Side-chain changes in an antibody Fv designed against a ribonuclease P protein

The target was the protein component of ribonuclease P from Prevotellaceae, or possibly one domain of it.

Target sequence: MSTSDFPRRYTFGKPEHLCLERDINQLFSSRQKSIIAFPLRLLMLVVPYSGSGPHAKVLISVSKRHFKHAVDRNRAKRQVREAYRLQKHRLLEHIPEQSAVHLAFIWLSDDPMPSDLVHKRMLTLLNRAADRLQMGEAPQSTPQ

Starting Fv: VH: EVQLVESGGGLVKPGGSLKLSCAASGFTISSYIMSWVRQTPEKRLEWVAMITLRRARKYYPDSVKGRFTISRDNAKNTLYLQMSSLRSEDTAMYYCARLGSSWSLAYWGQGTLVTVSS VL: DIQMTQSPASQSASLGESVTITCLASQTIYAYLAWYQQKPGKSPQLLIYAADDLEDGVPSRFSGSGSGTKFSFKISSLQAEDFVSYYCQQDFGYPYTFGGGTKLEIK

The site was largely helical, spanning Leu86 to His94 and Asp116 to Gln134, with further contacts from nearby segments and the N-terminal loop. Binder residues carry the prefix H: for the heavy chain or L: for the light chain, target residues carry none, and numbering is sequential along each chain. All complexes were modeled, and the binding outcomes were predicted from them rather than measured.

(1) L:F92W scored above the starting design and became the running best. In CDR-L3, L:Phe92 had grazed Arg90, while the larger indole lightly touched Leu86, Gln87 and His119. The pose shifted, H:Trp103 gained a hydrogen bond to the Arg90 backbone, and L:Tyr30 left Leu86. The benefit may therefore have come from reseating the Fv.

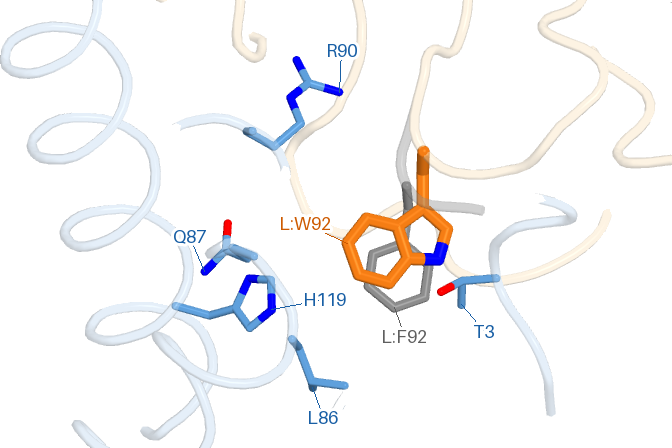
L:F92W near Leu86, Gln87, Arg90 and His119, with the old side chain gray, the new one orange and target residues blue. Each close-up shows one of several predicted models, with close polar atoms joined by dashes; the text counts only contacts that most of the models share.

(2) L:Y94V scored level with the running best and was not kept. L:Tyr94 had rested against Asp5 and Phe6, and valine retained only Phe6, suggesting that the ring's extra reach added little.

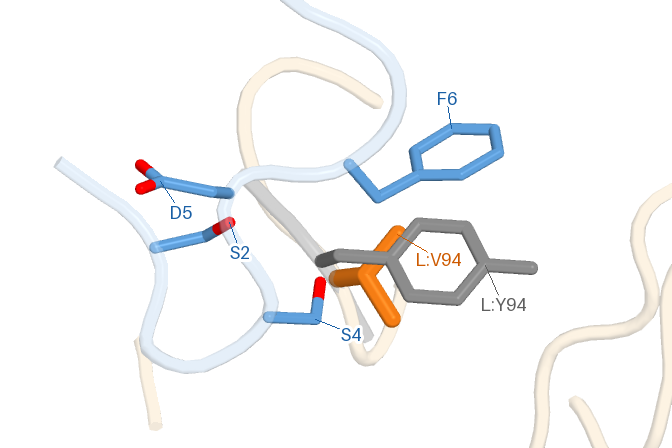
L:Y94V beside Ser2, Ser4, Asp5 and Phe6.

(3) H:S101H was expected to hurt greatly. In CDR-H3, H:Ser101 had fitted against Ala130 and Asp131 and hydrogen-bonded to the latter. The variant could not be placed reliably, so its contacts offered no explanation.

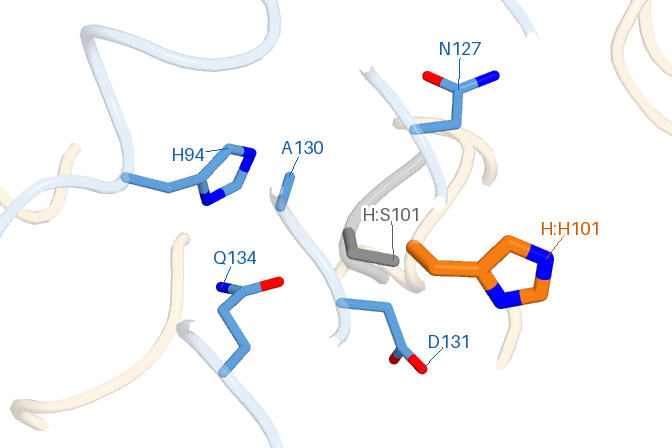
H:S101H among His94, Asn127, Ala130, Asp131 and Gln134.

(4) H:S102T + L:Y94E + L:P95W was inferior by the score. H:Thr102 kept the serine's backbone hydrogen bond to Arg90 and added packing against Asn127. L:Glu94 traded Asp5 and Phe6 for Pro7 and Arg8, bonding to the Arg8 backbone, and L:Gly93 also bonded to Arg8. L:Trp95 grazed Thr3, where proline had made no lasting contact. These added contacts did not explain the decline.

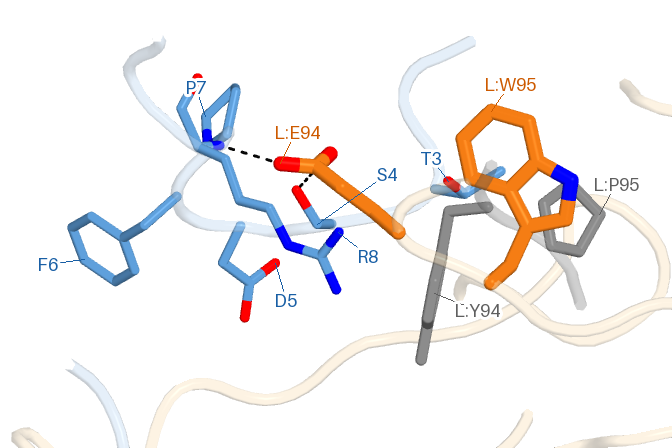
L:Y94E + L:P95W along the target segment from Thr3 to Arg8.

(5) H:S101R scored far below the running best. Although arginine can pair with aspartate, it only brushed Asp131 and Asn127, and the serine's hydrogen bond and packing disappeared. The long side chain probably could not adopt a useful geometry so close to the helix.

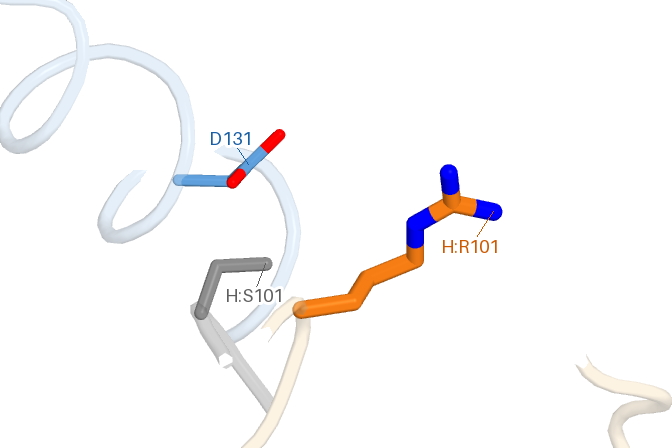
H:S101R near Asp131, with the old binder superimposed on the new pose.

(6) With H:W103T, the Fv was expected to be a much weaker binder. H:Trp103 had lain against Phe6, Arg90 and Glu93 and hydrogen-bonded to the Arg90 backbone. No dependable pose emerged with threonine, whose small side chain presumably could not replace the broad indole surface.

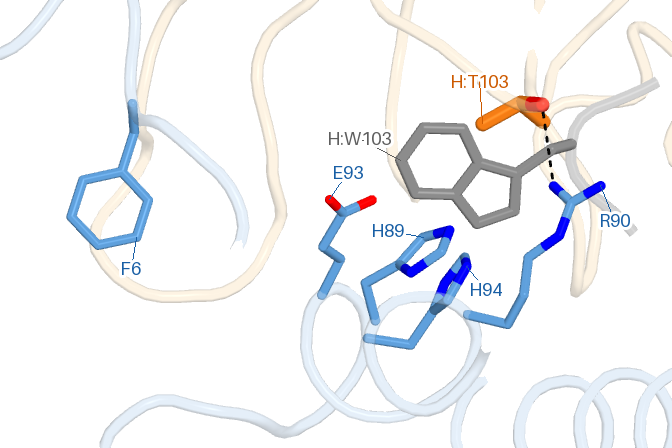
H:W103T with Phe6, His89, Arg90, Glu93 and His94.

(7) L:Y32H was superior by the score and was carried forward. In CDR-L1, histidine preserved the tyrosine's hydrogen bond to Gln87 and its packing against Gln87, Arg90 and Leu123, and added a hydrogen bond to Arg90. An unprotonated imidazole nitrogen can accept a bond from arginine, which plausibly outweighed the lost contact between H:Tyr59 and Pro7.

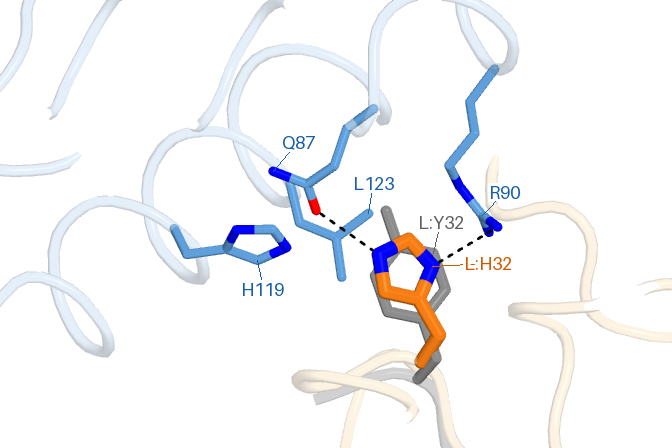
L:Y32H among Gln87, Arg90, His119 and Leu123.

(8) H:S31Y + H:W103Q + L:W92I scored far below the running best. H:Tyr31 replaced the serine's hydrogen bond to Glu137 with one to its backbone and lay along Glu137 to Pro139. H:Gln103 still touched Arg90 but lost the bond to its backbone and the packing against Glu93. L:Ile92 kept a backbone bond to Arg8 but no longer packed against Arg8 or Leu86. Removing H:Trp103 was a likely cause, given trial 6, although the three effects were not separated.

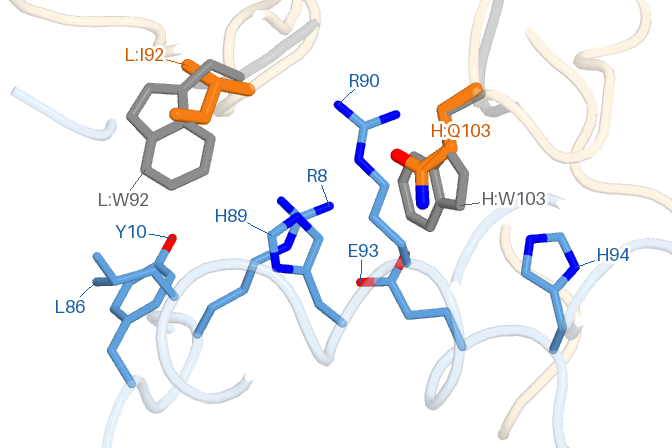
H:W103Q + L:W92I near Arg8, Leu86, Arg90 and Glu93.

(9) H:L53I + L:D91Q + L:G93P left the score essentially unchanged and was not adopted. In CDR-H2, H:Ile53 exchanged His94 for packing and a backbone hydrogen bond with Glu93. L:Gln91 lost the salt bridge to Arg90 but kept its backbone bond, and L:Pro93 grazed Arg8, where glycine had lacked a stable contact. Either the salt bridge was dispensable or the other changes offset its loss.

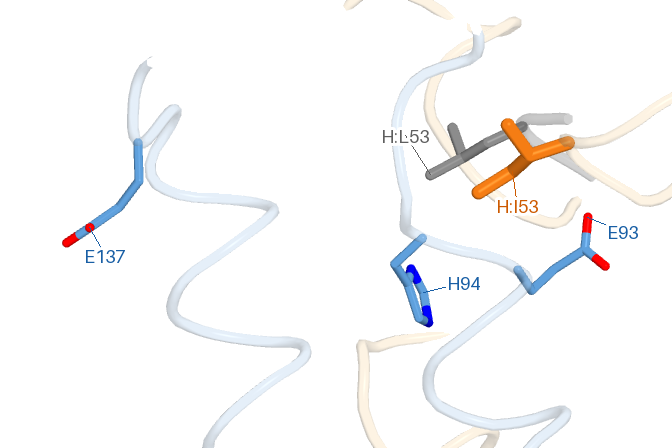
H:L53I with Glu93, His94 and Glu137.

(10) H:G100K + H:S101H + L:Y94V was expected to give a stronger binder and became the running best. H:Lys100 lightly touched Asp131, and L:Val94 packed against Ser2 and bonded to it through the backbone; neither position had held a steady contact in the preceding best. Where serine had rested on Ala130 and Asp131, H:His101 lay against Asn127 and Asp131, bonding to the aspartate through both side chain and backbone. Elsewhere, H:Tyr32 gained a bond to the Gln134 backbone, while H:Ser102 and H:Trp103 lost backbone-mediated bonds with Arg90. The contrast with trial 3 suggested that H:His101 depended on its context, perhaps on the neighboring lysine or the earlier L:Y32H.

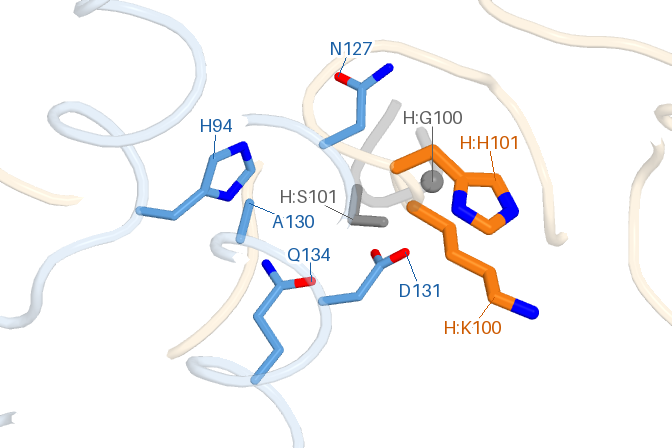
H:G100K + H:S101H near His94, Asn127, Ala130, Asp131 and Gln134.

(11) L:D91L was far inferior by the score. Leucine only skimmed Arg90, losing both the salt bridge and the backbone hydrogen bond, and H:His101 lost part of its hold on Asn127 and Asp131. Since glutamine had been tolerated in trial 9, this position seemed to need polarity, though not necessarily charge.

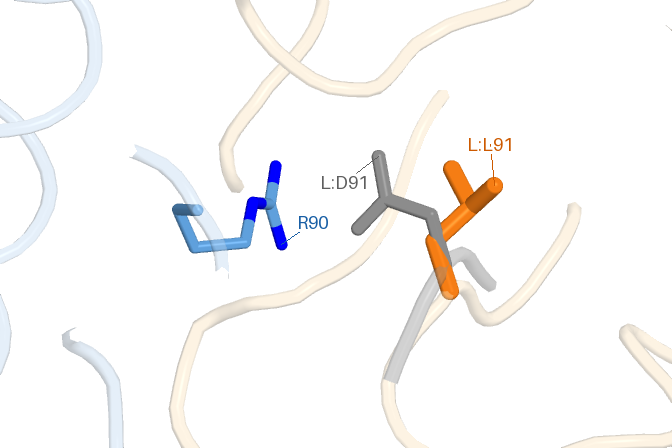
L:D91L beside Arg90.

(12) H:K100R was expected neither to help nor to hurt, and lysine stayed. Both cations made only glancing contact with Asp131, consistent with their being interchangeable. H:Met50 gained packing against Pro7, while H:Tyr32 lost its bond to Gln134.

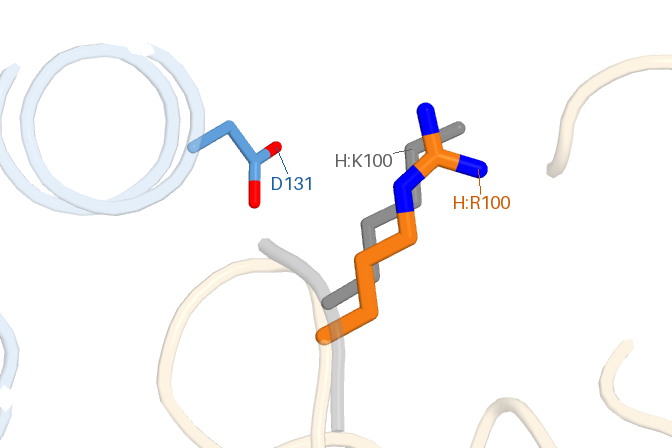
H:K100R beside Asp131.

(13) L:W92M scored about the same as the running best, which was retained. Tryptophan had by now only faint contacts with Met1, Thr3 and Leu86, and methionine had an equally faint one with Tyr10. Packing around Phe6 increased, and L:Asp53 lost its bond to Thr124. An aromatic ring thus appeared unnecessary here in this background.

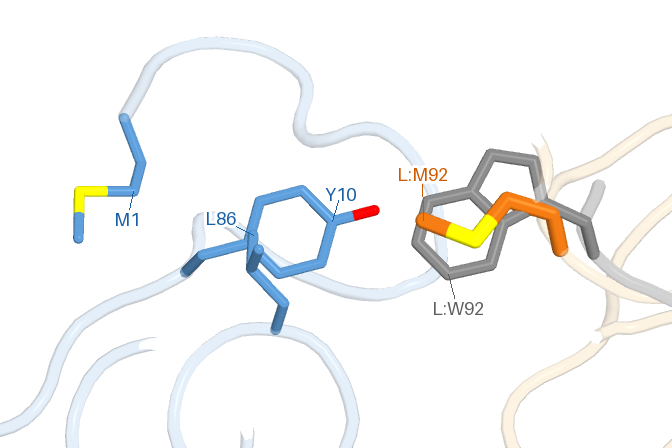
L:W92M with Met1, Tyr10 and Leu86.

(14) H:K100T + H:H101S + L:H32Y was expected to hurt severely. H:Thr100 grazed Gln134 instead of Asp131. H:Ser101 kept a hydrogen bond to Asp131 but lost the backbone bond and traded Asn127 for Ala130, while L:Tyr32 gave up the bond to Arg90. Undoing much of trials 7 and 10 together probably accounted for the drop.

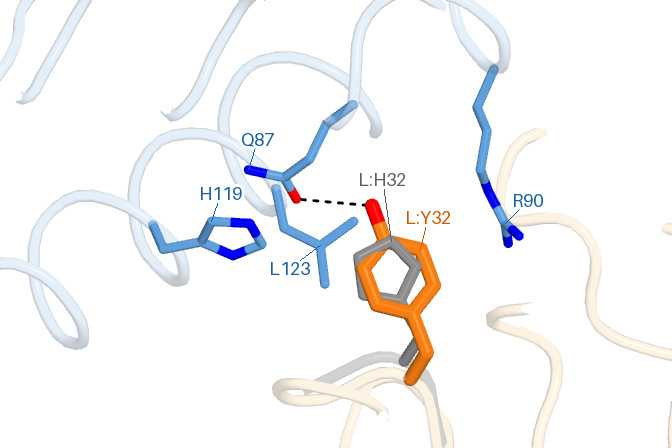
L:H32Y among Gln87, Arg90, His119 and Leu123.

(15) H:Y32D + L:Y49L + L:A50I scored far below the running best. H:Asp32 hydrogen-bonded to Gln134 but lacked the tyrosine's packing and its bond to that residue's backbone. L:Leu49 lost a slight contact with Asn127, and L:Ile50 added Lys120 to the alanine's contact with Leu123. CDR-H3 also lost bonds to His94, Asn127 and Asp131, a possible indirect cost that could not be assigned to any one change.

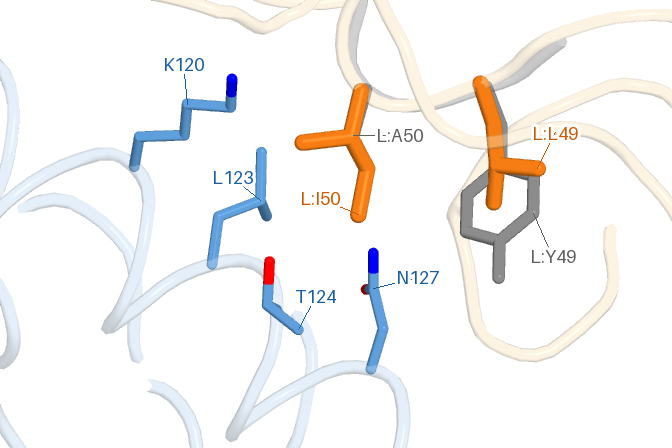
L:Y49L + L:A50I near Lys120, Leu123, Thr124 and Asn127.

(16) H:Y32F + H:H101P + L:H32N was expected to produce a far weaker binder. H:Phe32 stayed against Gln134 without the hydrogen bond. H:Pro101 touched His94, Ala130, Asp131 and Gln134 but, having no donor in its backbone or side chain, lost both bonds to Asp131. L:Asn32 retained only the bond to Arg90. The pose shifted, and the new packing apparently could not replace the lost interactions.

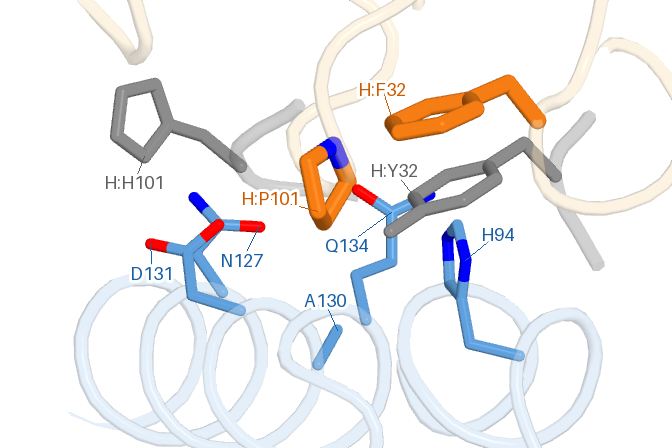
H:Y32F + H:H101P with His94, Asn127, Ala130, Asp131 and Gln134.

(17) By the score, L:Y49S was greatly inferior. This framework tyrosine had merely brushed Asn127, and serine made no lasting contact, so the direct loss explained little. However, H:His101 lost its backbone bond to Asp131, L:Asp53 its bond to Thr124, and H:Ile33 its packing against Glu93. The ring may have braced the neighboring loops.

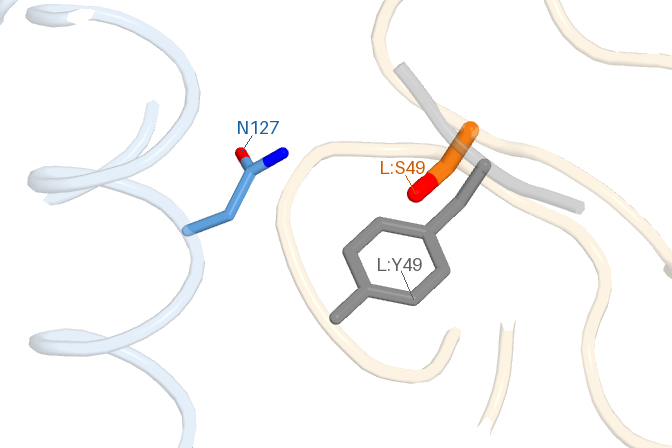
L:Y49S beside Asn127.

The best design overall came from trial 10. It carried H:G100K + H:S101H + L:Y32H + L:F92W + L:Y94V, scored far above the start, and had a confidently predicted interface.

Final Fv: VH: EVQLVESGGGLVKPGGSLKLSCAASGFTISSYIMSWVRQTPEKRLEWVAMITLRRARKYYPDSVKGRFTISRDNAKNTLYLQMSSLRSEDTAMYYCARLKHSWSLAYWGQGTLVTVSS VL: DIQMTQSPASQSASLGESVTITCLASQTIYAHLAWYQQKPGKSPQLLIYAADDLEDGVPSRFSGSGSGTKFSFKISSLQAEDFVSYYCQQDWGVPYTFGGGTKLEIK

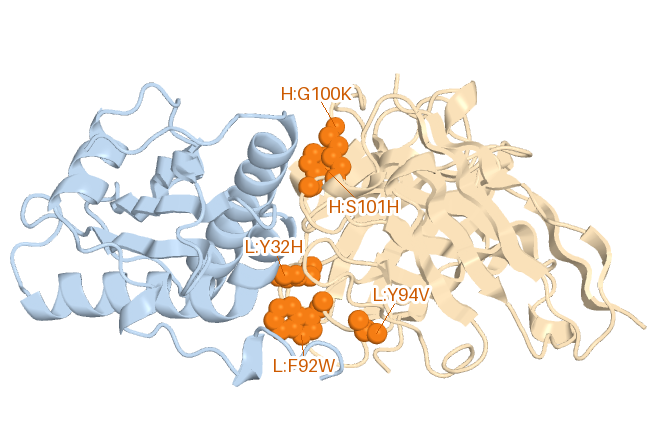
The whole final complex, with the target pale blue, the binder pale orange and side chains that differ from the start as orange spheres.

The predictions favored a binder that surrounded Arg90 with a broad aromatic ring at H:103, a compact hydrogen-bonding ring at L:32 and a polar residue at L:91, assisted by H:Ser102. At Asp131 they favored hydrogen bonding from H:101, by serine or, in the best design, histidine. That histidine fared well only in later designs that also had lysine or arginine at H:100. Around these centers, H:Tyr32 met Gln134, while L:Asp52 and L:Asp53 paired with Lys120 and H:Arg54 bonded to the backbones of Leu92 and Ile95, although those last three binder residues were never varied.

L:92 and L:94 were more permissive, with methionine matching tryptophan at the former and valine matching tyrosine at the latter. The predictions disfavored shrinking H:Trp103, placing leucine against Arg90 at L:91, and putting arginine at H:101, as well as proline there in the one combination tried. They also favored keeping L:Tyr49, which showed that a residue with little direct contact could still be costly to replace.